Engineer: The binder covers a largely hydrophobic stretch of strands and neighbouring loops on the target, a DUF6916 domain-containing protein from Capsulimonas.
The target sequence is: MSVTILLSHATAEDFSPLLNTEFSIATDDGGSAQVTLSDVKSVGVAMANARQPFVLTFTGTPGLVLPQRIYRISHPGVNDIEIFIVPIAATAQATTYEAIFS
The starting nanobody, numbered sequentially rather than by an antibody scheme, is: QVQLQESGGGLVQAGGSLRLSCAASGNLFLVISMGWYRQAPGKEREFVASINYRDFTLYADSVKGRFTISRDNAKNTVYLQMNSLKPEDTAVYYCAVIKLARGNPSAVYIYWGQGTQVTVSS

Predicted structure:
């Protein structure tokens, strides 16, 4: 069963059930990179006619760091979505990315 | 709207150094990244370096170890220290700022500076 996410109305609660599951990020060479949704965090406060902002954190294997850009991401539980993803850390243990839903 | 002012370009001999600066002004809300691109005559604009809101830095392979990006948040300014310059570094260098579109995680705005010429003679 999959969930349809409309990015303009998406909330942290749309992603919470997907915590600790694997997403595929489409890469320019026609392949993909695998990352795990490791955190969903609400930030700030909701304005009267705006959603509560939130941040997704993805964790990938160490090594090659994906550059920041809009990526198509896939998960069997959701429709494909295109979001801007930013690397925020690269250590010997992991690469870490954020996507901000402002 | 965001305005960008580059400075620090010029003519230098191979092996020399230059330091580029880019000061940002205007509406800086949701700026997530500042960086540098360059464009040599007859070539496409290419990524050089960036620093984002978490201070994570990225470099093109061709400049790793020679260039260093840094920022001064109090001045909304990003710097590119370019060492061990080579003739192939000759290009117009553009400052760029990436700003998130409010409410749409699939959209960003990119603002460009006017560019500053760097010429490296052999």
């Amino acid at each position: 069963m999959s969930v349809t996410i409309l990015l303009s109305h998406a909330t942290a609660e749309d992603f919470s059930p997907l915590l600790n599951t694997e997403f595929s990020i489409a890469t320019d060479d026609g392949g993909s990179a695998q990352v795990t949704l490791s955190d969903v965090k609400s930030v700030g406060v909701a304005m009267a006619n705006a959603r509560q902002p939130f941040v997704l954190t993805f964790t990938g294997t160490p090594g090659l760091v994906l550059p920041q850009r809009i990526y198509r991401i896939s998960h069997p539980g959701v429709n494909d979505i295109e979001i801007f993803i930013v690397p925020i850390a690269a250590t010997a243990q992991a690469t870490t990315y954020e996507a901000i839903f402002s | 709207q965001v305005q960008l002012q580059e400075s620090g370009g010029g003519l230098v001999q191979a092996g020399g150094s230059l330091r580029l600066s880019c000061a940002a002004s205007g509406n800086l809300f949701l700026v997530i990244s500042m960086g540098w691109y360059r464009q040599a005559p007859g070539k496409e604009r290419e990524f050089v370096a960036s620093i984002n809101y978490r201070d994570f830095t990225l470099y093109a392979d061709s400049v790793k170890g020679r260039f260093t990006i840094s920022r001064d948040n109090a001045k909304n300014t990003v710097y590119l220290q370019m060492n061990s310059l080579k003739p192939e570094d000759t290009a117009v260098y553009y400052c760029a700022v990436i700003k998130l579109a409010r409410g749409n995680p699939s959209a960003v705005y990119i603002y460009w500076g006017q560019g500053t010429q760097v010429t490296v003679s052999s």

Analyst: Every structure and outcome here is computed, with no experiment behind it. Each candidate is compared with the parent, the best design so far.

Engineer: Would Tyr53Trp in CDR2 help or hurt the interaction?

Analyst: Hurt, badly, in the prediction. Tyr53 hydrogen-bonds to target Glu98 and rests against target Ile100. With tryptophan, no reliable pose emerges, perhaps because the larger ring lacks tyrosine's hydroxyl.

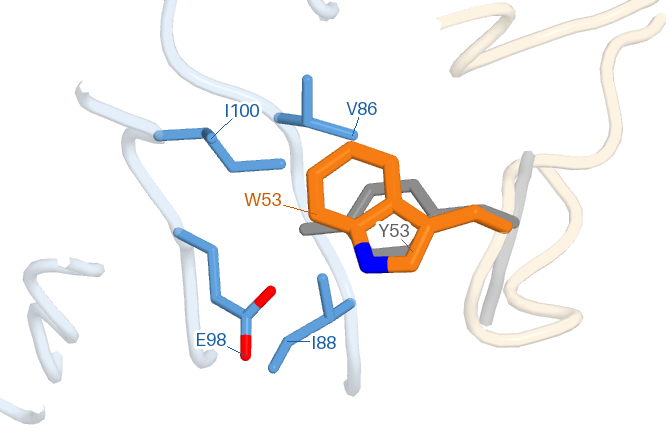
Tyr53Trp near target Val86, Ile88, Glu98 and Ile100, with the old side chain gray, the new one orange and the target blue. In every panel, a dashed line is a polar contact in that particular model; a bond that most other predictions lack is treated as absent in the text.

Engineer: Does Phe56Arg + Pro105Lys weaken the interaction?

Analyst: Yes, it is predicted to weaken sharply, leaving the pose uncertain. Phe56 in CDR2 covers target Val65 and Pro87 through Ala90. Pro105 in CDR3 sits against target Leu7, Ile83 and Phe101, with a backbone hydrogen bond to target Phe84. Both nonpolar patches probably resist charge, but the effects are inseparable.

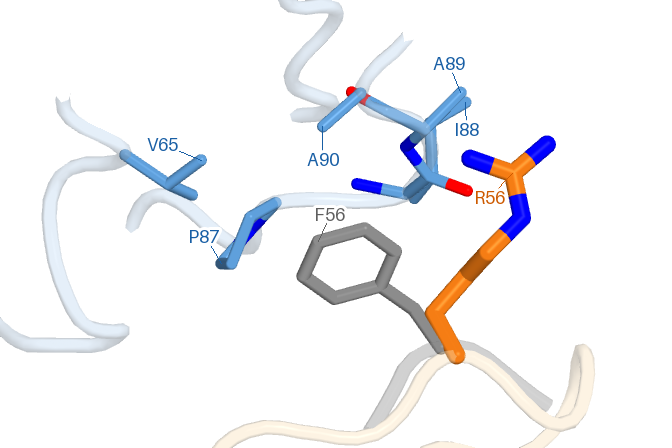
Phe56Arg laid onto the parent's pose, near target Val65 and Pro87 through Ala90.

Engineer: Does Leu30His + Arg102His improve, impair or maintain binding?

Analyst: Likely maintains. Position 30 in CDR1 loses its contact with target Ser102, while binder position 102 only grazes that serine before and after. Binder Gly103 also loses one hydrogen bond to it, so these contacts appear to matter little.

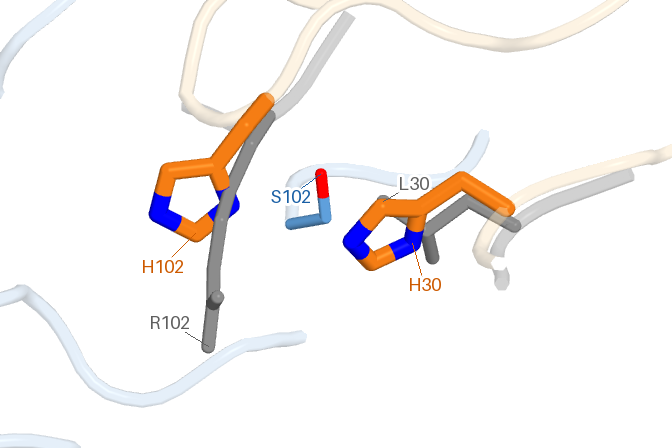
Arg102His and Leu30His near target Ser102.

Engineer: Would Val108Ala in CDR3 help or hurt?

Analyst: It is predicted to help, and this becomes the parent. Both side chains lean on target Phe84, so the contacts do not explain the gain.

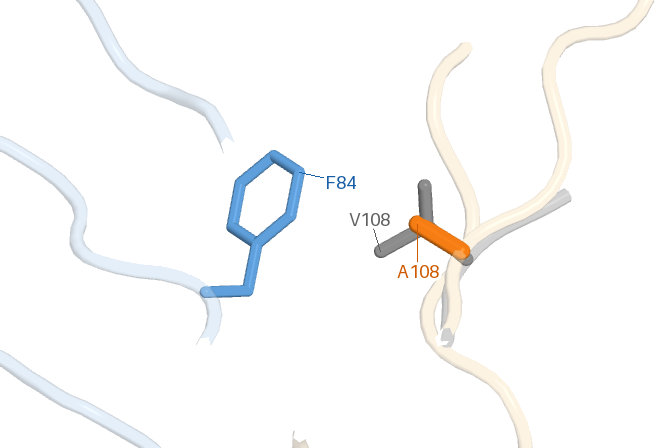
Val108Ala near target Phe84.

Engineer: Does Ile32Met + Phe56Trp + Ser106Gly + Ala108Val weaken the interaction?

Analyst: No, the modelled interaction tightens, and all four carry forward, restoring Val108 against target Phe84. Met32 keeps that contact too and reaches target Ile100. Trp56 covers phenylalanine's patch with a larger ring. Gly106 gives up a hydrogen bond to target Glu82's backbone, and binder Asn52 loses contact with target Val86. Extra nonpolar coverage may outweigh those losses, but no single replacement can take credit.

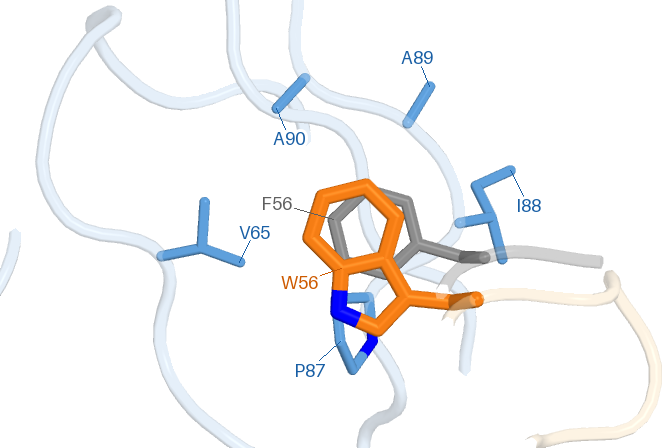
Phe56Trp near target Val65 and Pro87 through Ala90.

Engineer: What is your estimate for Ser33Glu + Arg54Pro + Leu100Pro + Gly103Lys?

Analyst: Likely a severe impairment, without a dependable pose. In the parent, Ser33 hydrogen-bonds to target Gln68, Arg54 forms a salt bridge with target Glu98, Leu100 contacts target Phe84 and Ile100, and Gly103's backbone bonds to target Arg51 and Ser102. All are at risk, and the prolines may also distort both loops.

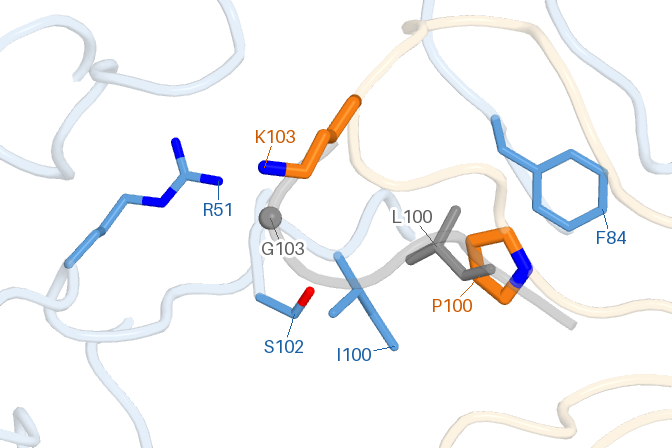
Gly103Lys and Leu100Pro laid onto the parent's pose, near target Arg51, Phe84, Ile100 and Ser102.

Engineer: Would Leu30Ile + Met32Val + Ser33Ala + Arg54Lys help or hurt?

Analyst: Hurt, by the prediction. Lys54 preserves the salt bridge, but Ile30 only brushes the target, Val32 falls short of target Ile100, and binder Leu100 leaves target Phe84. Ala33 loses the hydrogen bond to target Gln68, which binder Ser50 picks up. Thinner packing is a plausible cause.

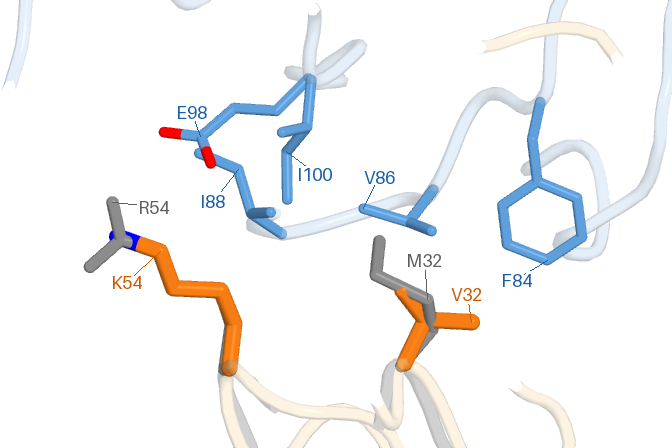
Arg54Lys and Met32Val near target Phe84, Val86, Ile88, Glu98 and Ile100.

Engineer: Does Ala101Ser in CDR3 weaken the interaction?

Analyst: Yes, predicted binding weakens. Alanine just skims target Ser102, and serine makes no lasting contact. That small difference hardly explains the result.

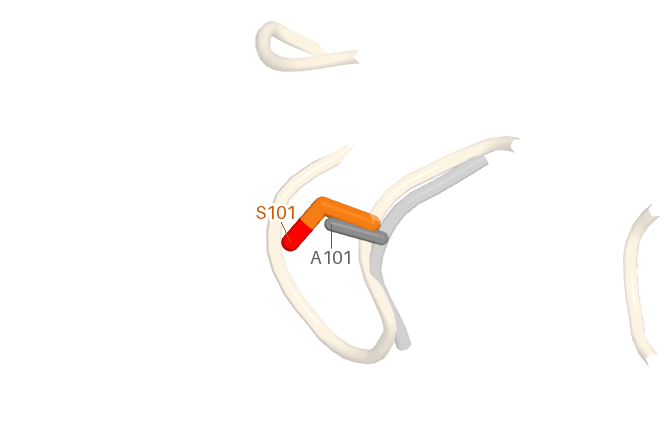
Ala101Ser, with no target residue close enough to draw.

Engineer: How would you estimate Leu30Phe + Ser33Met + Ile98Leu + Leu100Ile?

Analyst: It likely impairs binding greatly. Phe30 still meets target Ser102, and binder positions 98 and 100 still meet target Phe84. Met33 trades the hydrogen bond to target Gln68 for packing. Binder positions 32 and 100 both lose target Ile100, and Pro105 loses target Leu7. New bonds from binder Ser50 and Asn52 to target Gln68 apparently cannot compensate, suggesting that shape matters even among similar hydrophobic residues.

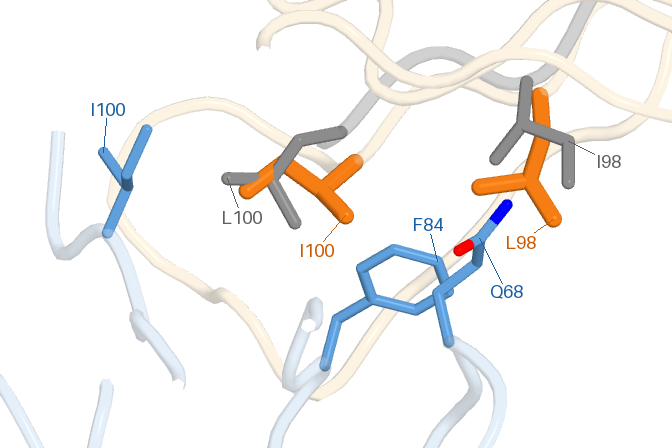
Leu100Ile and Ile98Leu near target Gln68, Phe84 and Ile100.

Engineer: Would Arg54Gly in CDR2 help or hurt?

Analyst: It is expected to hurt heavily, and no convincing pose remains. Arginine lies along target Ile88 and pairs its charge with target Glu98. Glycine can do neither and may loosen the loop.

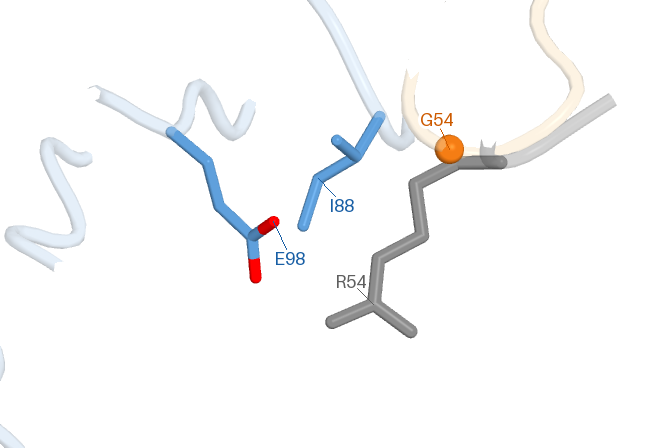
Arg54Gly laid onto the parent's pose, near target Ile88 and Glu98.

Engineer: Does Asn52Gly in CDR2 weaken the interaction?

Analyst: Yes, by a wide predicted margin. Asparagine hydrogen-bonds to target Pro87's backbone, whereas glycine merely grazes target Gln68. Binder Leu58 gains packing on target Pro67, but the lost bond probably matters more for positioning CDR2.

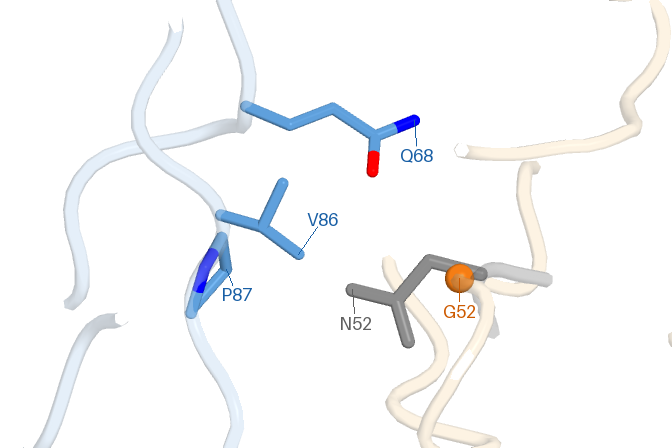
Asn52Gly near target Gln68, Val86 and Pro87.

Engineer: Does Leu58Val + Arg102Gln + Gly103Pro + Val108Asn improve, impair or maintain binding?

Analyst: Likely impairs, and the pose shifts. Binder Gln102 gains extensive packing and hydrogen bonds around target Phe84 and Ile100, while Pro103 exchanges glycine's hydrogen bonds for contact with target Leu7 and Ser8. Val58 and Asn108 make no steady contact, and binder Leu30 and Met32 lose their partners. The new contacts seem not to repay the old.

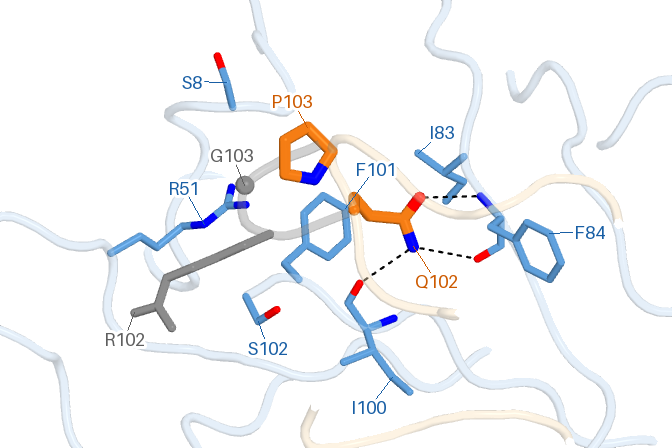
Arg102Gln and Gly103Pro with the parent laid onto the new pose, near target Ser8, Arg51, Ile83, Phe84 and Ile100 through Ser102.

Engineer: Would Leu100Arg in CDR3 help or hurt?

Analyst: Hurt, severely, in the prediction, with no trustworthy pose. Leucine nestles against target Phe84 and Ile100, which presumably offer a charged side chain nothing in return for shedding water.

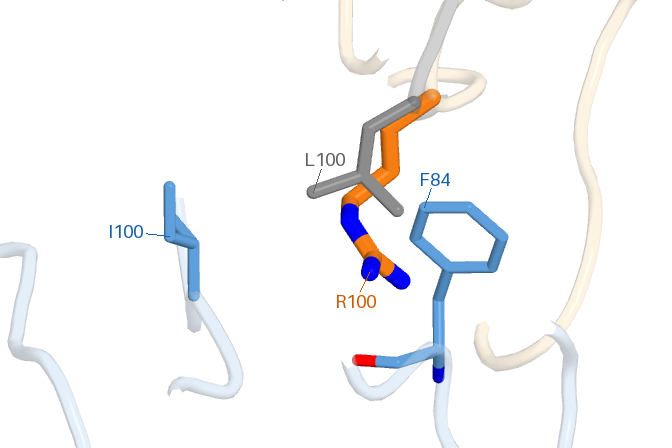
Leu100Arg laid onto the parent's pose, near target Phe84 and Ile100.

Engineer: Does Leu58Met + Ile110Thr weaken the interaction?

Analyst: No, it is predicted to tighten, and both enter the parent. Leu58 in CDR2 only brushes target Pro67, while the longer methionine settles against it. Position 110 has no steady target contact either way. Methionine's reach may explain the gain, though neither replacement is tested alone.

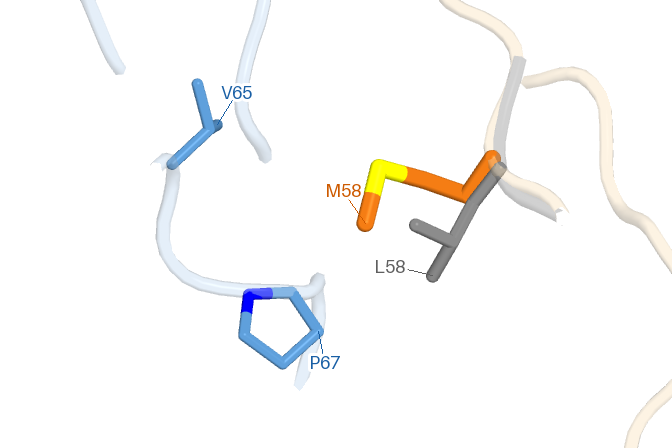
Leu58Met near target Val65 and Pro67.

Engineer: What is your estimate for Trp56Arg + Leu100Glu + Gly103Ala + Pro105Ile?

Analyst: Likely a major impairment, with the pose unresolved. Charges replace the ring over target Val65 and Pro87 through Ala90 and the leucine against target Phe84 and Ile100, probably a poor match for both patches. The other replacements could disturb CDR3's backbone hydrogen bonds, so the cause stays open.

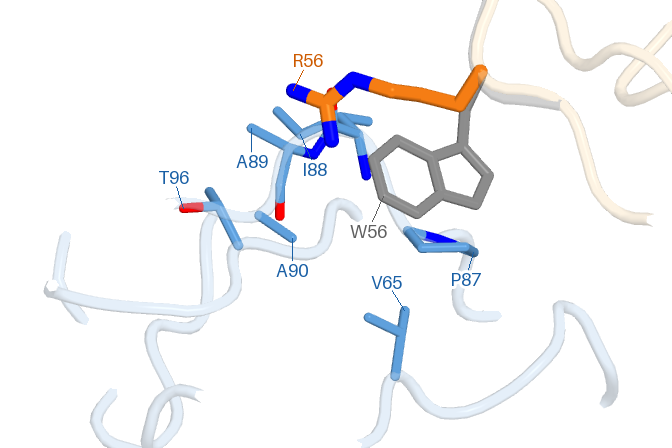
Trp56Arg laid onto the parent's pose, near target Val65, Pro87 through Ala90 and Thr96.

Engineer: Would Asn52Thr help or hurt?

Analyst: Predicted to hurt, though less than glycine there. Threonine loses the hydrogen bond to target Pro87's backbone but packs against target Val86, which may partly compensate.

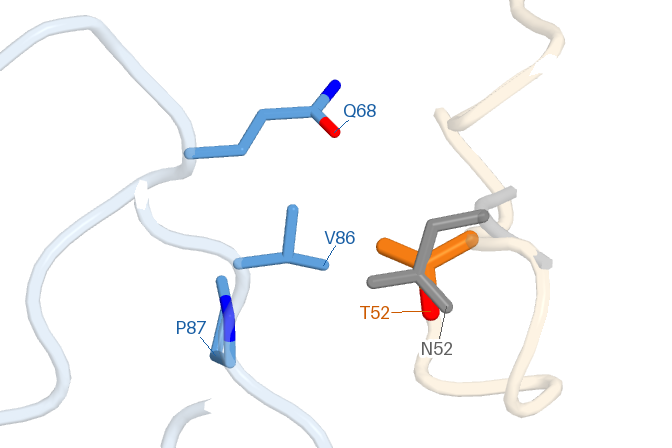
Asn52Thr near target Gln68, Val86 and Pro87.

Engineer: Which design comes out best?

Analyst: The one carrying Ile32Met + Phe56Trp + Leu58Met + Ser106Gly + Ile110Thr. Its predicted binding is far better than the start's, with a confidently modelled interface.
Its sequence is: QVQLQESGGGLVQAGGSLRLSCAASGNLFLVMSMGWYRQAPGKEREFVASINYRDWTMYADSVKGRFTISRDNAKNTVYLQMNSLKPEDTAVYYCAVIKLARGNPGAVYTYWGQGTQVTVSS

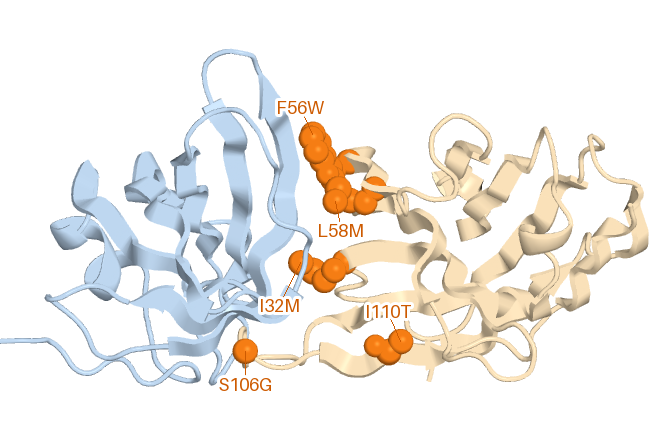
The final complex, with the target pale blue, the binder pale orange and side chains that differ from the start as orange spheres.

Engineer: What does this target want from a binder?

Analyst: The predictions favor nonpolar cover with precise polar anchors. In CDR2, they favor Asn52 bonding to target Pro87's backbone, and Tyr53 and positively charged Arg54 engaging target Glu98. Binder Leu100 suits target Phe84 and Ile100.

Evidence from combined replacements, which is less certain, supports an aromatic ring at binder position 56 and methionines at 32 and 58, along with Ser33 for target Gln68 and Gly103 and Pro105 for CDR3's backbone bonds. Binder position 108 accepts alanine or valine.

The predictions disfavor charge on the hydrophobic patches, especially at binder position 100, as well as glycine at 52 or 54, threonine at 52, tryptophan at 53 and serine at 101.